The starting design was a nanobody of 121 residues, modelled against a macro domain-containing protein from Lachnospiraceae.

Target sequence: MCRPKAFKELFEAYYNSLVILKDNGLHSISFPLISSGIFGGSLADAPGESAKQCKRAYESFTKDYPDYDVNVLLCAFTSREMASAQAQI

Starting nanobody sequence: EVQLVESGGGLVQPGGSLRLSCAASGSISSGDTMAWYRQAPGKGRELVAGILKGAIQLYADSVKGRFTISRDNAKNTLYLQMNSLRPEDTAVYYCAFFYGNPSTLRRPDYWGQGTLVTVSS

Folding the sequences together gives this model.
């Protein structure tokens, strides 16, 4: 039972982390792929949805700050999470 | 209130490794943000690495690929694994703690006392 609020919260967590990175003059960030509980997401969150929202956040950030380069790494805990995340990018 | 105690600093040759620890005590949540700063002689403090919400890792360009930040939530201990050390890494390293969901890492709520790292032949 995934809700629009849960997707919004996941997107915002990724986007705000990129803004914090930029505001501190940094360029390298590593995200955990599993988002449930850590960022206030629902138990229904899948690694693929987490990667999808991370991609959306990156694209929005690049649009908002086109001159600021960032290196983003997504970290998966299992081969299944990695496969699901790769399908979304 | 939060107390931070750094340890693990010392003298090491270029190319060597050190692991810094920061034991945190007090009113601490596993989701709190922590960071490592350093201050070289005659310079201001600079952010080295951060761990947001206990999970998201940020790195300065000067240490990317050489340093790894991590946190053991069961022990409330922040770590900085420093590999391939260079003379330019010589500094006092400070642990920093942030309540809640900070909008910036520039204003920590608490600082540790610092631990000296000297990289020299």
């Amino acid at each position: 039972m995934c809700r629009p609020k849960a997707f919004k919260e996941l997107f915002e967590a990724y986007y705000n982390s990129l803004v914090i990175l930029k505001d501190n003059g940094l360029h390298s960030i590593s995200f955990p792929l599993i988002s449930s509980g850590i960022f206030g997401g629902s138990l229904a969150d899948a690694p693929g949805e987490s990667a999808k929202q991370c991609k959306r956040a990156y694209e929005s950030f690049t649009k908002d700050y086109p001159d600021y380069d960032v290196n983003v790494l997504l970290c998966a805990f299992t081969s299944r999470e990695m496969a699901s995340a790769q399908a979304q990018i | 209130e939060v107390q931070l105690v750094e340890s693990g600093g010392g003298l090491v040759q270029p190319g060597g490794s050190l692991r810094l620890s920061c034991a945190a005590s007090g009113s601490i949540s596993s989701g709190d943000t922590m960071a490592w700063y350093r201050q070289a002689p005659g310079k201001g403090r600079e952010l080295v690495a951060g761990i947001l919400k206990g999970a998201i890792q940020l790195y300065a360009d000067s240490v990317k690929g050489r340093f790894t930040i991590s946190r053991d939530n069961a022990k409330n201990t922040l770590y900085l694994q420093m590999n391939s050390l260079r003379p330019e890494d010589t500094a006092v390293y400070y642990c920093a703690f942030f309540y809640g969901n900070p909008s910036t890492l520039r204003r920590p709520d608490y600082w540790g006392q610092g631990t000296l790292v000297t990289v020299s032949s």

Numbering runs sequentially along each chain and follows no antibody scheme. The outcomes below, like the structures, are a model's presumably sensible estimates, and nothing was measured.

The nanobody lay with CDR2 along a target strand, its Q57 and Y59 forming backbone hydrogen bonds with the target's S30 and S28. Its L52, I56 and L58 covered a largely hydrophobic patch made of the target's S17, I20, L21, L26, I29 and F31, while its A55 met the target's P32. Framework residues L47, D61 and K64 rested on the target's L26, H27 and S28, respectively. In CDR3, L105 leaned on the target's N24, and R106 hydrogen-bonded to the backbone of the target's D23.

Trial 1 changed S to I at position 103, and predicted affinity fell sharply. This CDR3 serine had only grazed the target's I20, and with isoleucine the complex could not be modelled reliably. So faint a contact does not explain the loss, though a branched, hydrophobic residue may have disturbed the loop.

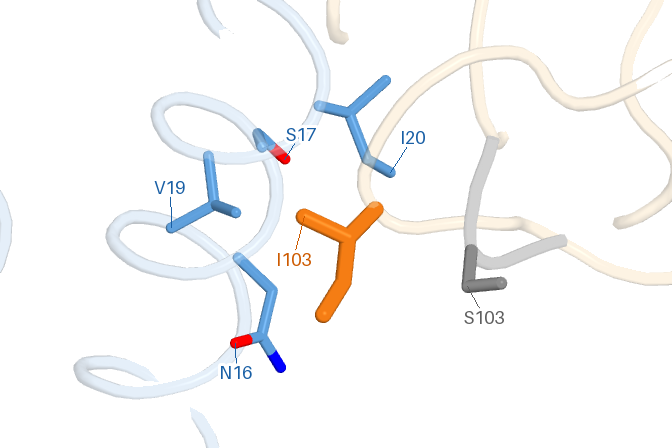
S to I at position 103, overlaid on the earlier pose near the target's N16, S17, V19 and I20, with the old side chain gray, the new one orange and target residues blue. Dashes in these pictures mark polar contacts in a single prediction; the description keeps to bonds found in a majority of the models.

Trial 2 changed G to Y at position 54, which was computed to be favorable. The CDR2 glycine had made no lasting contact, whereas tyrosine lay against the target's A13 and I38. The nanobody's I56 also gained the target's Y14, while its L58 lost the target's L26. The ring probably helped by covering unused hydrophobic surface. Y54 was carried forward.

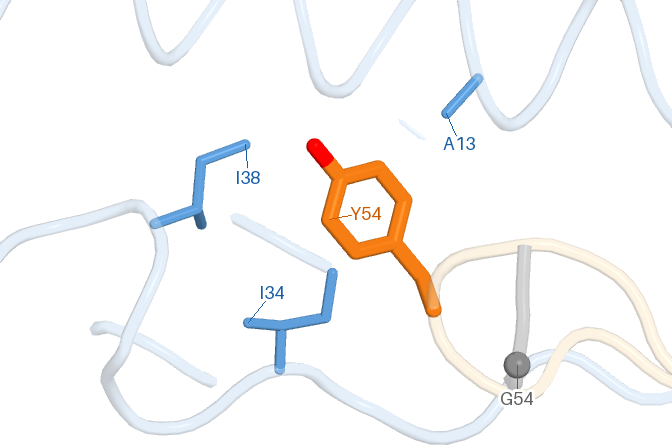
G to Y at position 54 beside the target's A13, I34 and I38, with the old binder overlaid on the new pose.

In trial 3, I to L at position 56 underperformed badly in silico. Isoleucine had nestled among the target's Y14, S17, I29 and F31, but leucine yielded no dependable pose. The two are equal in size and differ in where they branch, which suggests that this site was sensitive to shape.

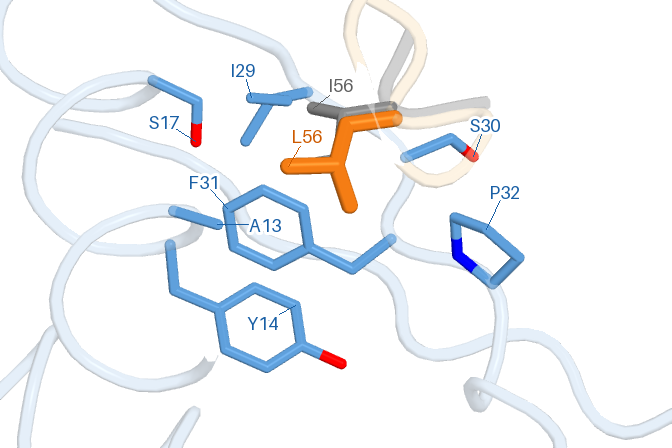
I to L at position 56, with the target's Y14, S17, I29 and F31 among the residues drawn.

With T to L at position 104, in trial 4, predicted affinity fell. Threonine in CDR3 had brushed the target's N24, and leucine brushed its I20 instead. The nanobody's R106 also lost its hydrogen bond to the target's D23. Leucine apparently found too little to bury at this polar edge.

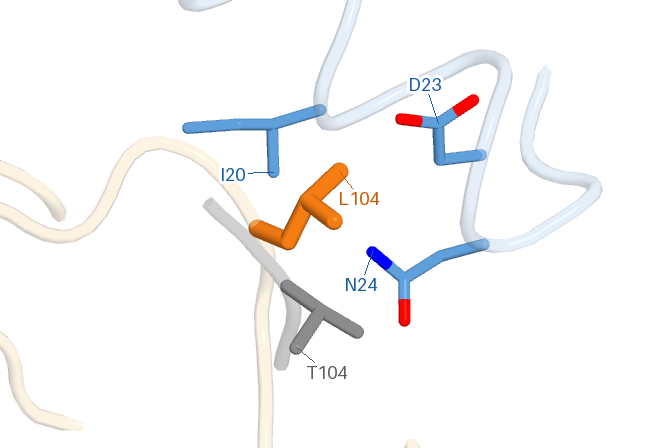
T to L at position 104, with the target's I20, D23 and N24.

Trial 5, S to D at position 103, left predicted affinity about level. Serine had lightly touched the target's I20 and D23. Aspartate kept only the touch on I20, and the nanobody's L105 came away from the target's N24. The position seemed to tolerate a polar replacement, but Y54 remained the only mutation kept.

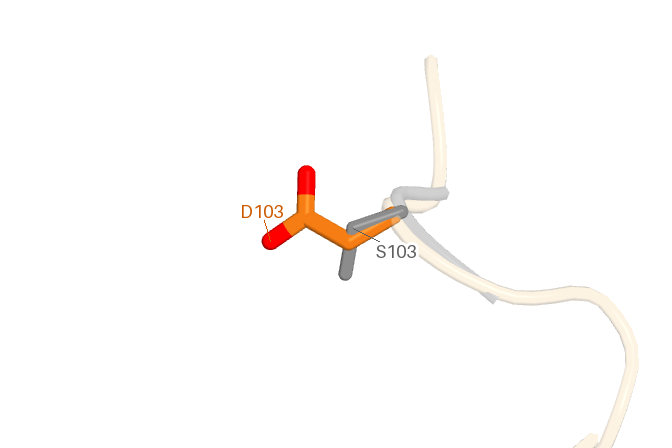
S to D at position 103, with no target residue near enough to draw.

Trial 6 combined L to I at position 52, Y to D at position 54, I to V at position 56 and T to I at position 104. The variant was far inferior by the score. The three original CDR2 residues had together covered the target's A13, Y14, S17, I29, F31 and I38, while T104 had skimmed its N24. No credible pose remained. Replacing the tyrosine ring with a charge beside hydrophobic surface was a plausible cause, but no mutation could be singled out.

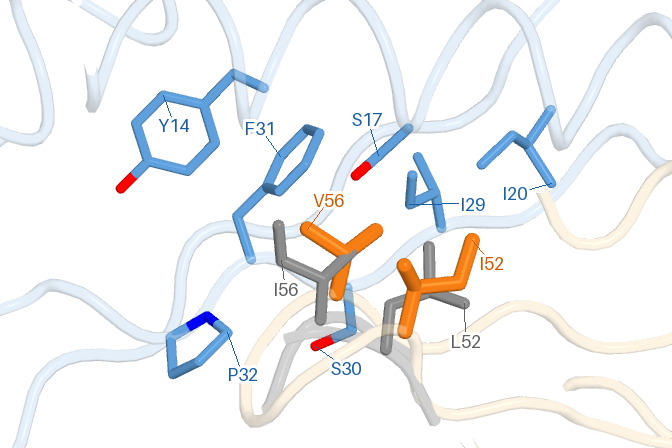
I to V at position 56 and L to I at position 52, overlaid on the earlier pose near the target's S17, I20, I29 and F31.

Trial 7 brought together Y to D at position 54, I to G at position 56, P to A at position 102 and T to D at position 104, and was computed to be unfavorable. D54 made no stable contact, and G56 only skimmed the patch that isoleucine had filled. Like their predecessors, A102 and D104 grazed the target's I20 and N24, respectively.

Elsewhere, the nanobody's Q57 traded packing for a hydrogen bond with the target's S30, and its L58 regained the target's L26. Its S103 gained a backbone hydrogen bond to the target's N24, while its R106 lost the bond to D23. The new contacts probably could not make up for the lost CDR2 packing, although the four effects were not separable.

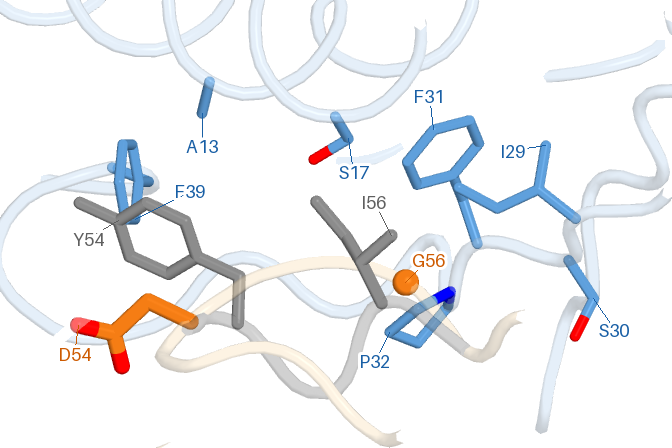
I to G at position 56 and Y to D at position 54, with target residues including A13, S17, I29, F31 and F39.

Trial 8 changed L to F at position 58, and predicted affinity fell steeply. Leucine had sat against the target's L21 and I29. Phenylalanine kept both and added L26, while the nanobody's R106 lost its bond to the target's D23. The contacts hardly account for so large a fall, but the rigid ring may have crowded the site next to the paired strands.

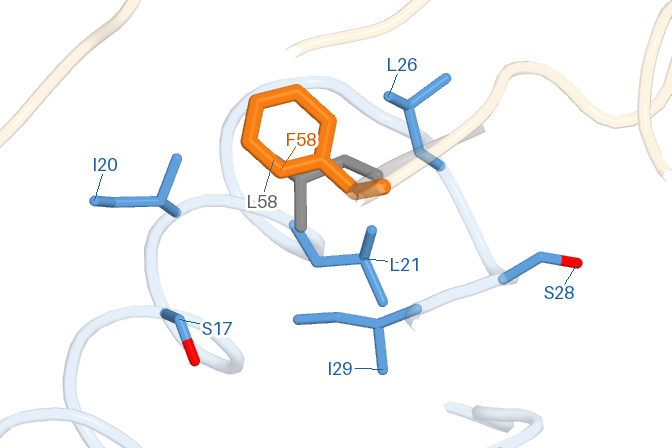
L to F at position 58, with target residues including L21, L26 and I29.

Trial 9 made four mutations: A to S at position 55, Q to Y at position 57, L to I at position 58 and L to I at position 105. Together they underperformed severely in silico. Before the change, A55 had lightly met the target's S30 and P32, Q57 had paired with its S30, L58 had rested on its L21 and I29, and L105 on its I20 and N24. Afterwards the model could not place the nanobody with confidence. Altering three residues along the CDR2 strand may have upset its fit, but the cause was not isolated.

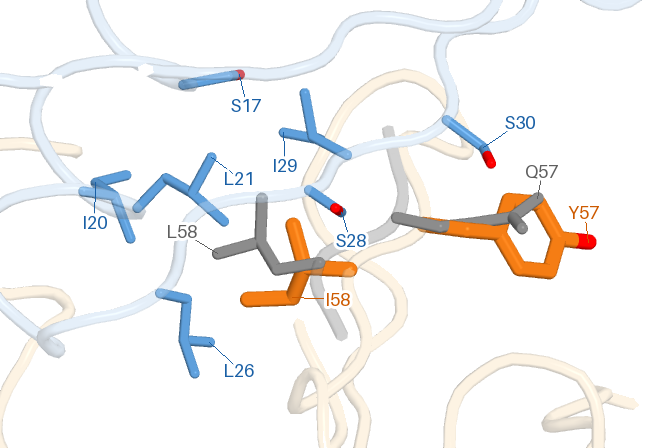
L to I at position 58 and Q to Y at position 57, with target residues including L21, I29 and S30.

In trial 10, with T to R at position 104, predicted affinity rose. Where threonine had just reached the target's N24, arginine lay against its D23 and hydrogen-bonded to that residue's backbone. The nanobody's S103 gained hydrogen bonds to the target's D23 and, through backbone, to N24. Its R106 gave up the bond to D23, and its I56 lost the target's Y14.

A long hydrogen-bond donor seemed to suit this acidic end of the target helix in a way leucine had not. The best design so far now carried Y54 and R104.

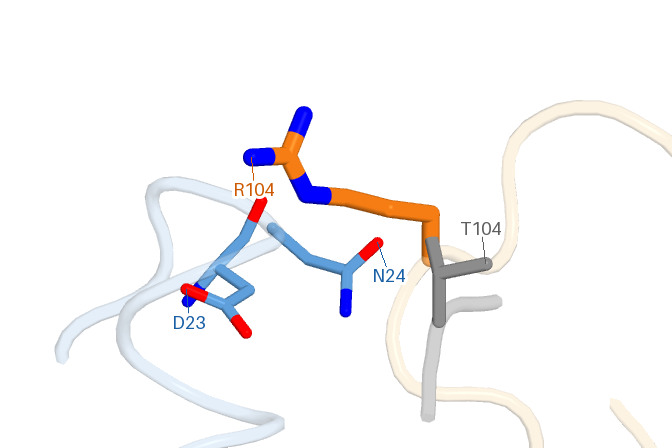
T to R at position 104, with the target's D23 and N24.

Trial 11, P to A at position 102, was inferior by the score. Both residues made only glancing contact with the target's I20, yet the nanobody's S103 lost its hydrogen bond to the target's D23, and its R104 stopped packing there. Proline restricts the backbone, so it probably helped by holding its CDR3 neighbors in place.

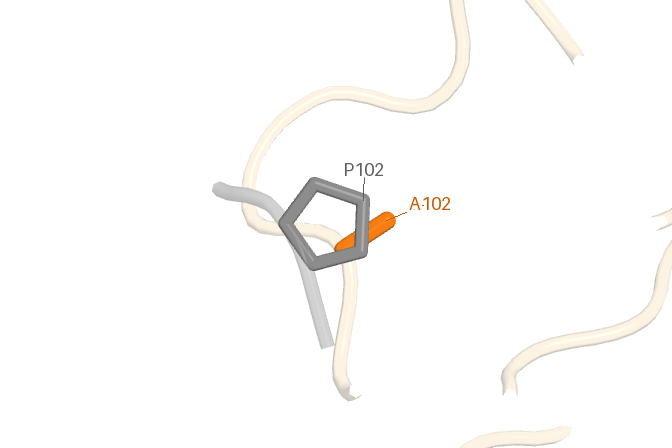
P to A at position 102, with no target residue within drawing range.

Trial 12 changed S to Q at position 103, which was computed to be roughly neutral. Glutamine preserved serine's hydrogen bonds to the target's D23 and N24 and added packing against D23. The cost of ordering a longer side chain may have offset that contact. Serine stayed.

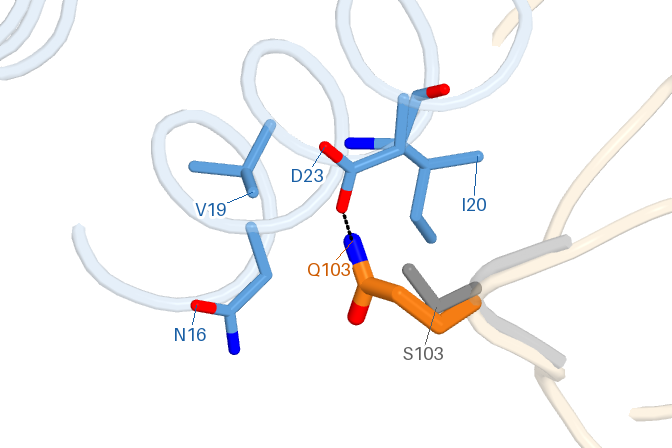
S to Q at position 103, with the target's N16, V19, I20 and D23.

Trial 13 joined L to T at position 52, Y to R at position 59, S to G at position 103 and L to A at position 105. Predicted affinity fell a long way. L52 had covered the target's S17 and I20, Y59 had paired with its S28, S103 had bonded to its D23 and N24, and L105 had packed and bonded at N24. The variant had no trustworthy pose. Trimming side chains in both loops may have removed too much support, though the share of each mutation was unknown.

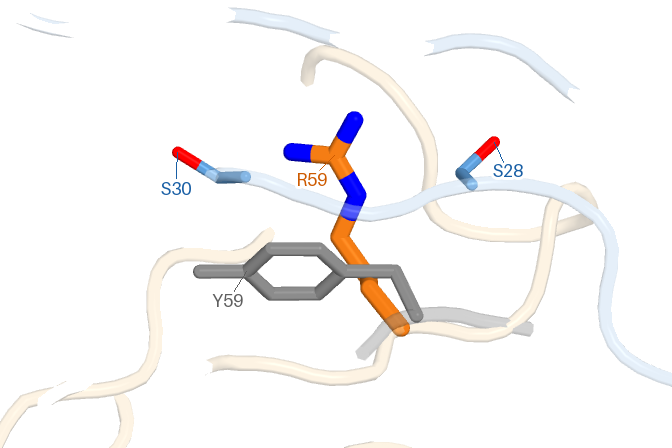
Y to R at position 59, overlaid on the earlier pose beside the target's S28 and S30.

With R to N at position 106, in trial 14, predicted affinity held steady. This arginine had no persistent contact in the best design so far, and asparagine merely brushed the target's N24. The position appeared to matter little once R104 had taken over the bond to the target's D23. The mutation was not kept.

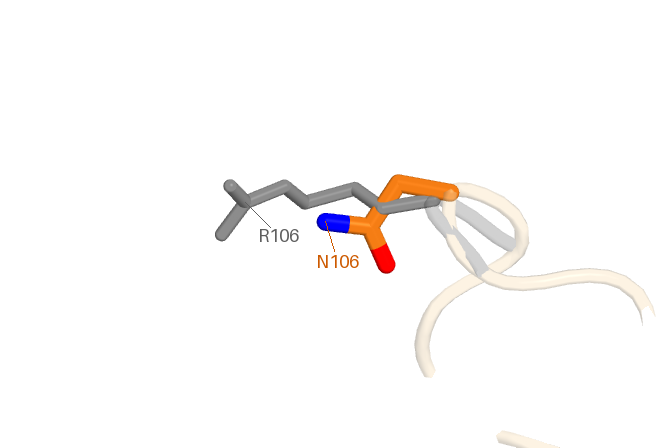
R to N at position 106, with no target residue close enough to show.

Trial 15 combined L to I at position 52, I to V at position 56, S to R at position 103 and L to M at position 105. This variant outperformed the best design so far in silico. I52 still covered the target's S17 and I20, and V56 its S17, I29 and F31. Valine, unlike leucine, retains isoleucine's branch next to the backbone. M105 kept the packing and backbone hydrogen bond at the target's N24.

R103 kept its own backbone bond to N24, replaced serine's hydrogen bond to the target's D23 with a salt bridge, and reached the target's V19. The nanobody's R104 no longer packed on D23. The salt bridge was a likely contributor, but it was never tested alone. All four mutations were carried forward. I52 and V56 had also appeared in trial 6, so a poor combination need not condemn each of its parts.

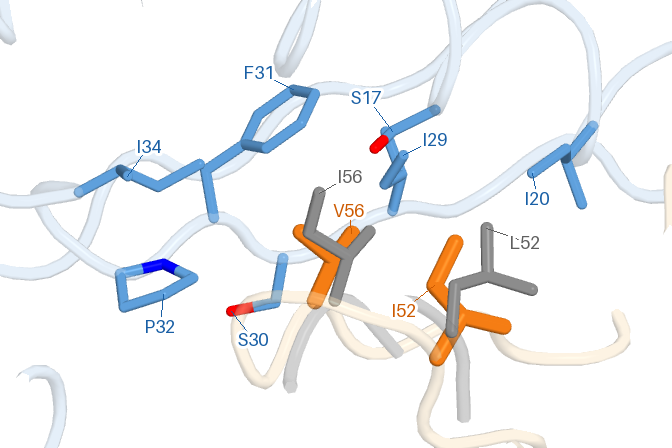
I to V at position 56 and L to I at position 52, with target residues including S17, I20, I29 and F31.

Trial 16 changed G to V at position 31 and was computed to be strongly unfavorable. This CDR1 glycine had no regular contact with the target, yet valine left the pose unresolved. The contacts offer no explanation, though glycine may have allowed a backbone turn or tight packing that valine could not.

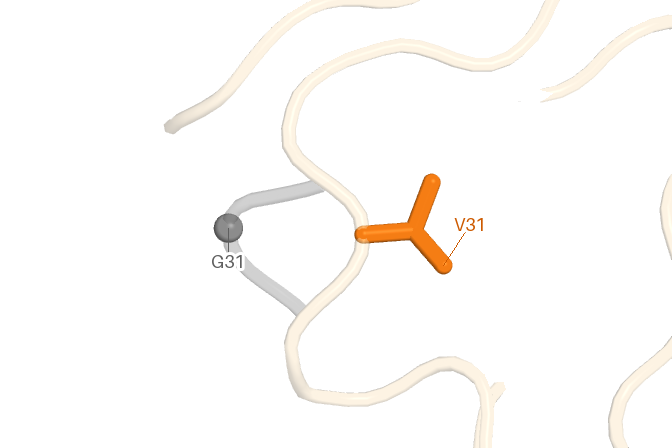
G to V at position 31, overlaid on the earlier pose, with no target residue near enough to draw.

The best design overall came from trial 15 and differed from the start at I52, Y54, V56, R103, R104 and M105. It was far superior to the starting design by the score, and its interface was modelled with confidence.

Final nanobody sequence: EVQLVESGGGLVQPGGSLRLSCAASGSISSGDTMAWYRQAPGKGRELVAGIIKYAVQLYADSVKGRFTISRDNAKNTLYLQMNSLRPEDTAVYYCAFFYGNPRRMRRPDYWGQGTLVTVSS

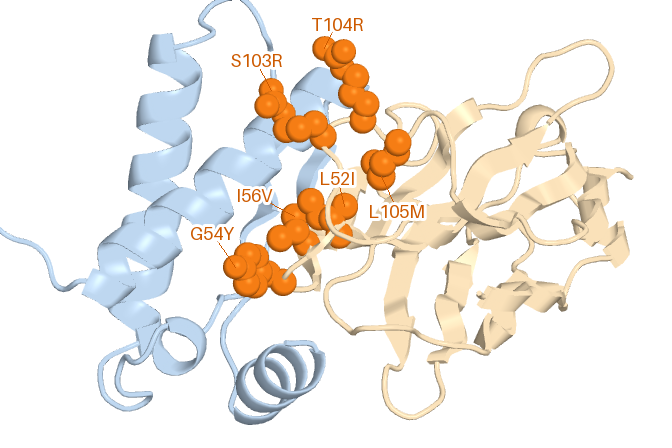
The whole final complex, with the target pale blue, the nanobody pale orange and the side chains that differ from the start as orange spheres.

Against this target, the predictions favored a CDR2 whose backbone at positions 57 and 59 paired with the target's S30 and S28, flanked by framework contacts from L47, D61 and K64. Around that strand they favored well-fitted aliphatic side chains: isoleucine or leucine at 52 over the target's S17 and I20, valine or isoleucine at 56 against its I29 and F31, and leucine at 58 against its L21 and I29. Tyrosine at 54 extended the interface, finally covering the target's A13, I34, I38 and F39.

In CDR3, they favored long, positively charged side chains near the target's D23: arginine at 104 and, as part of a combination, at 103. Proline at 102 seemed to brace the loop, and methionine or leucine at 105 met the target's N24. They argued against leucine at 56, phenylalanine at 58, isoleucine at 103, leucine at 104, alanine at 102 and valine in place of G31, and aspartate at 54 appeared only in combinations that scored worse.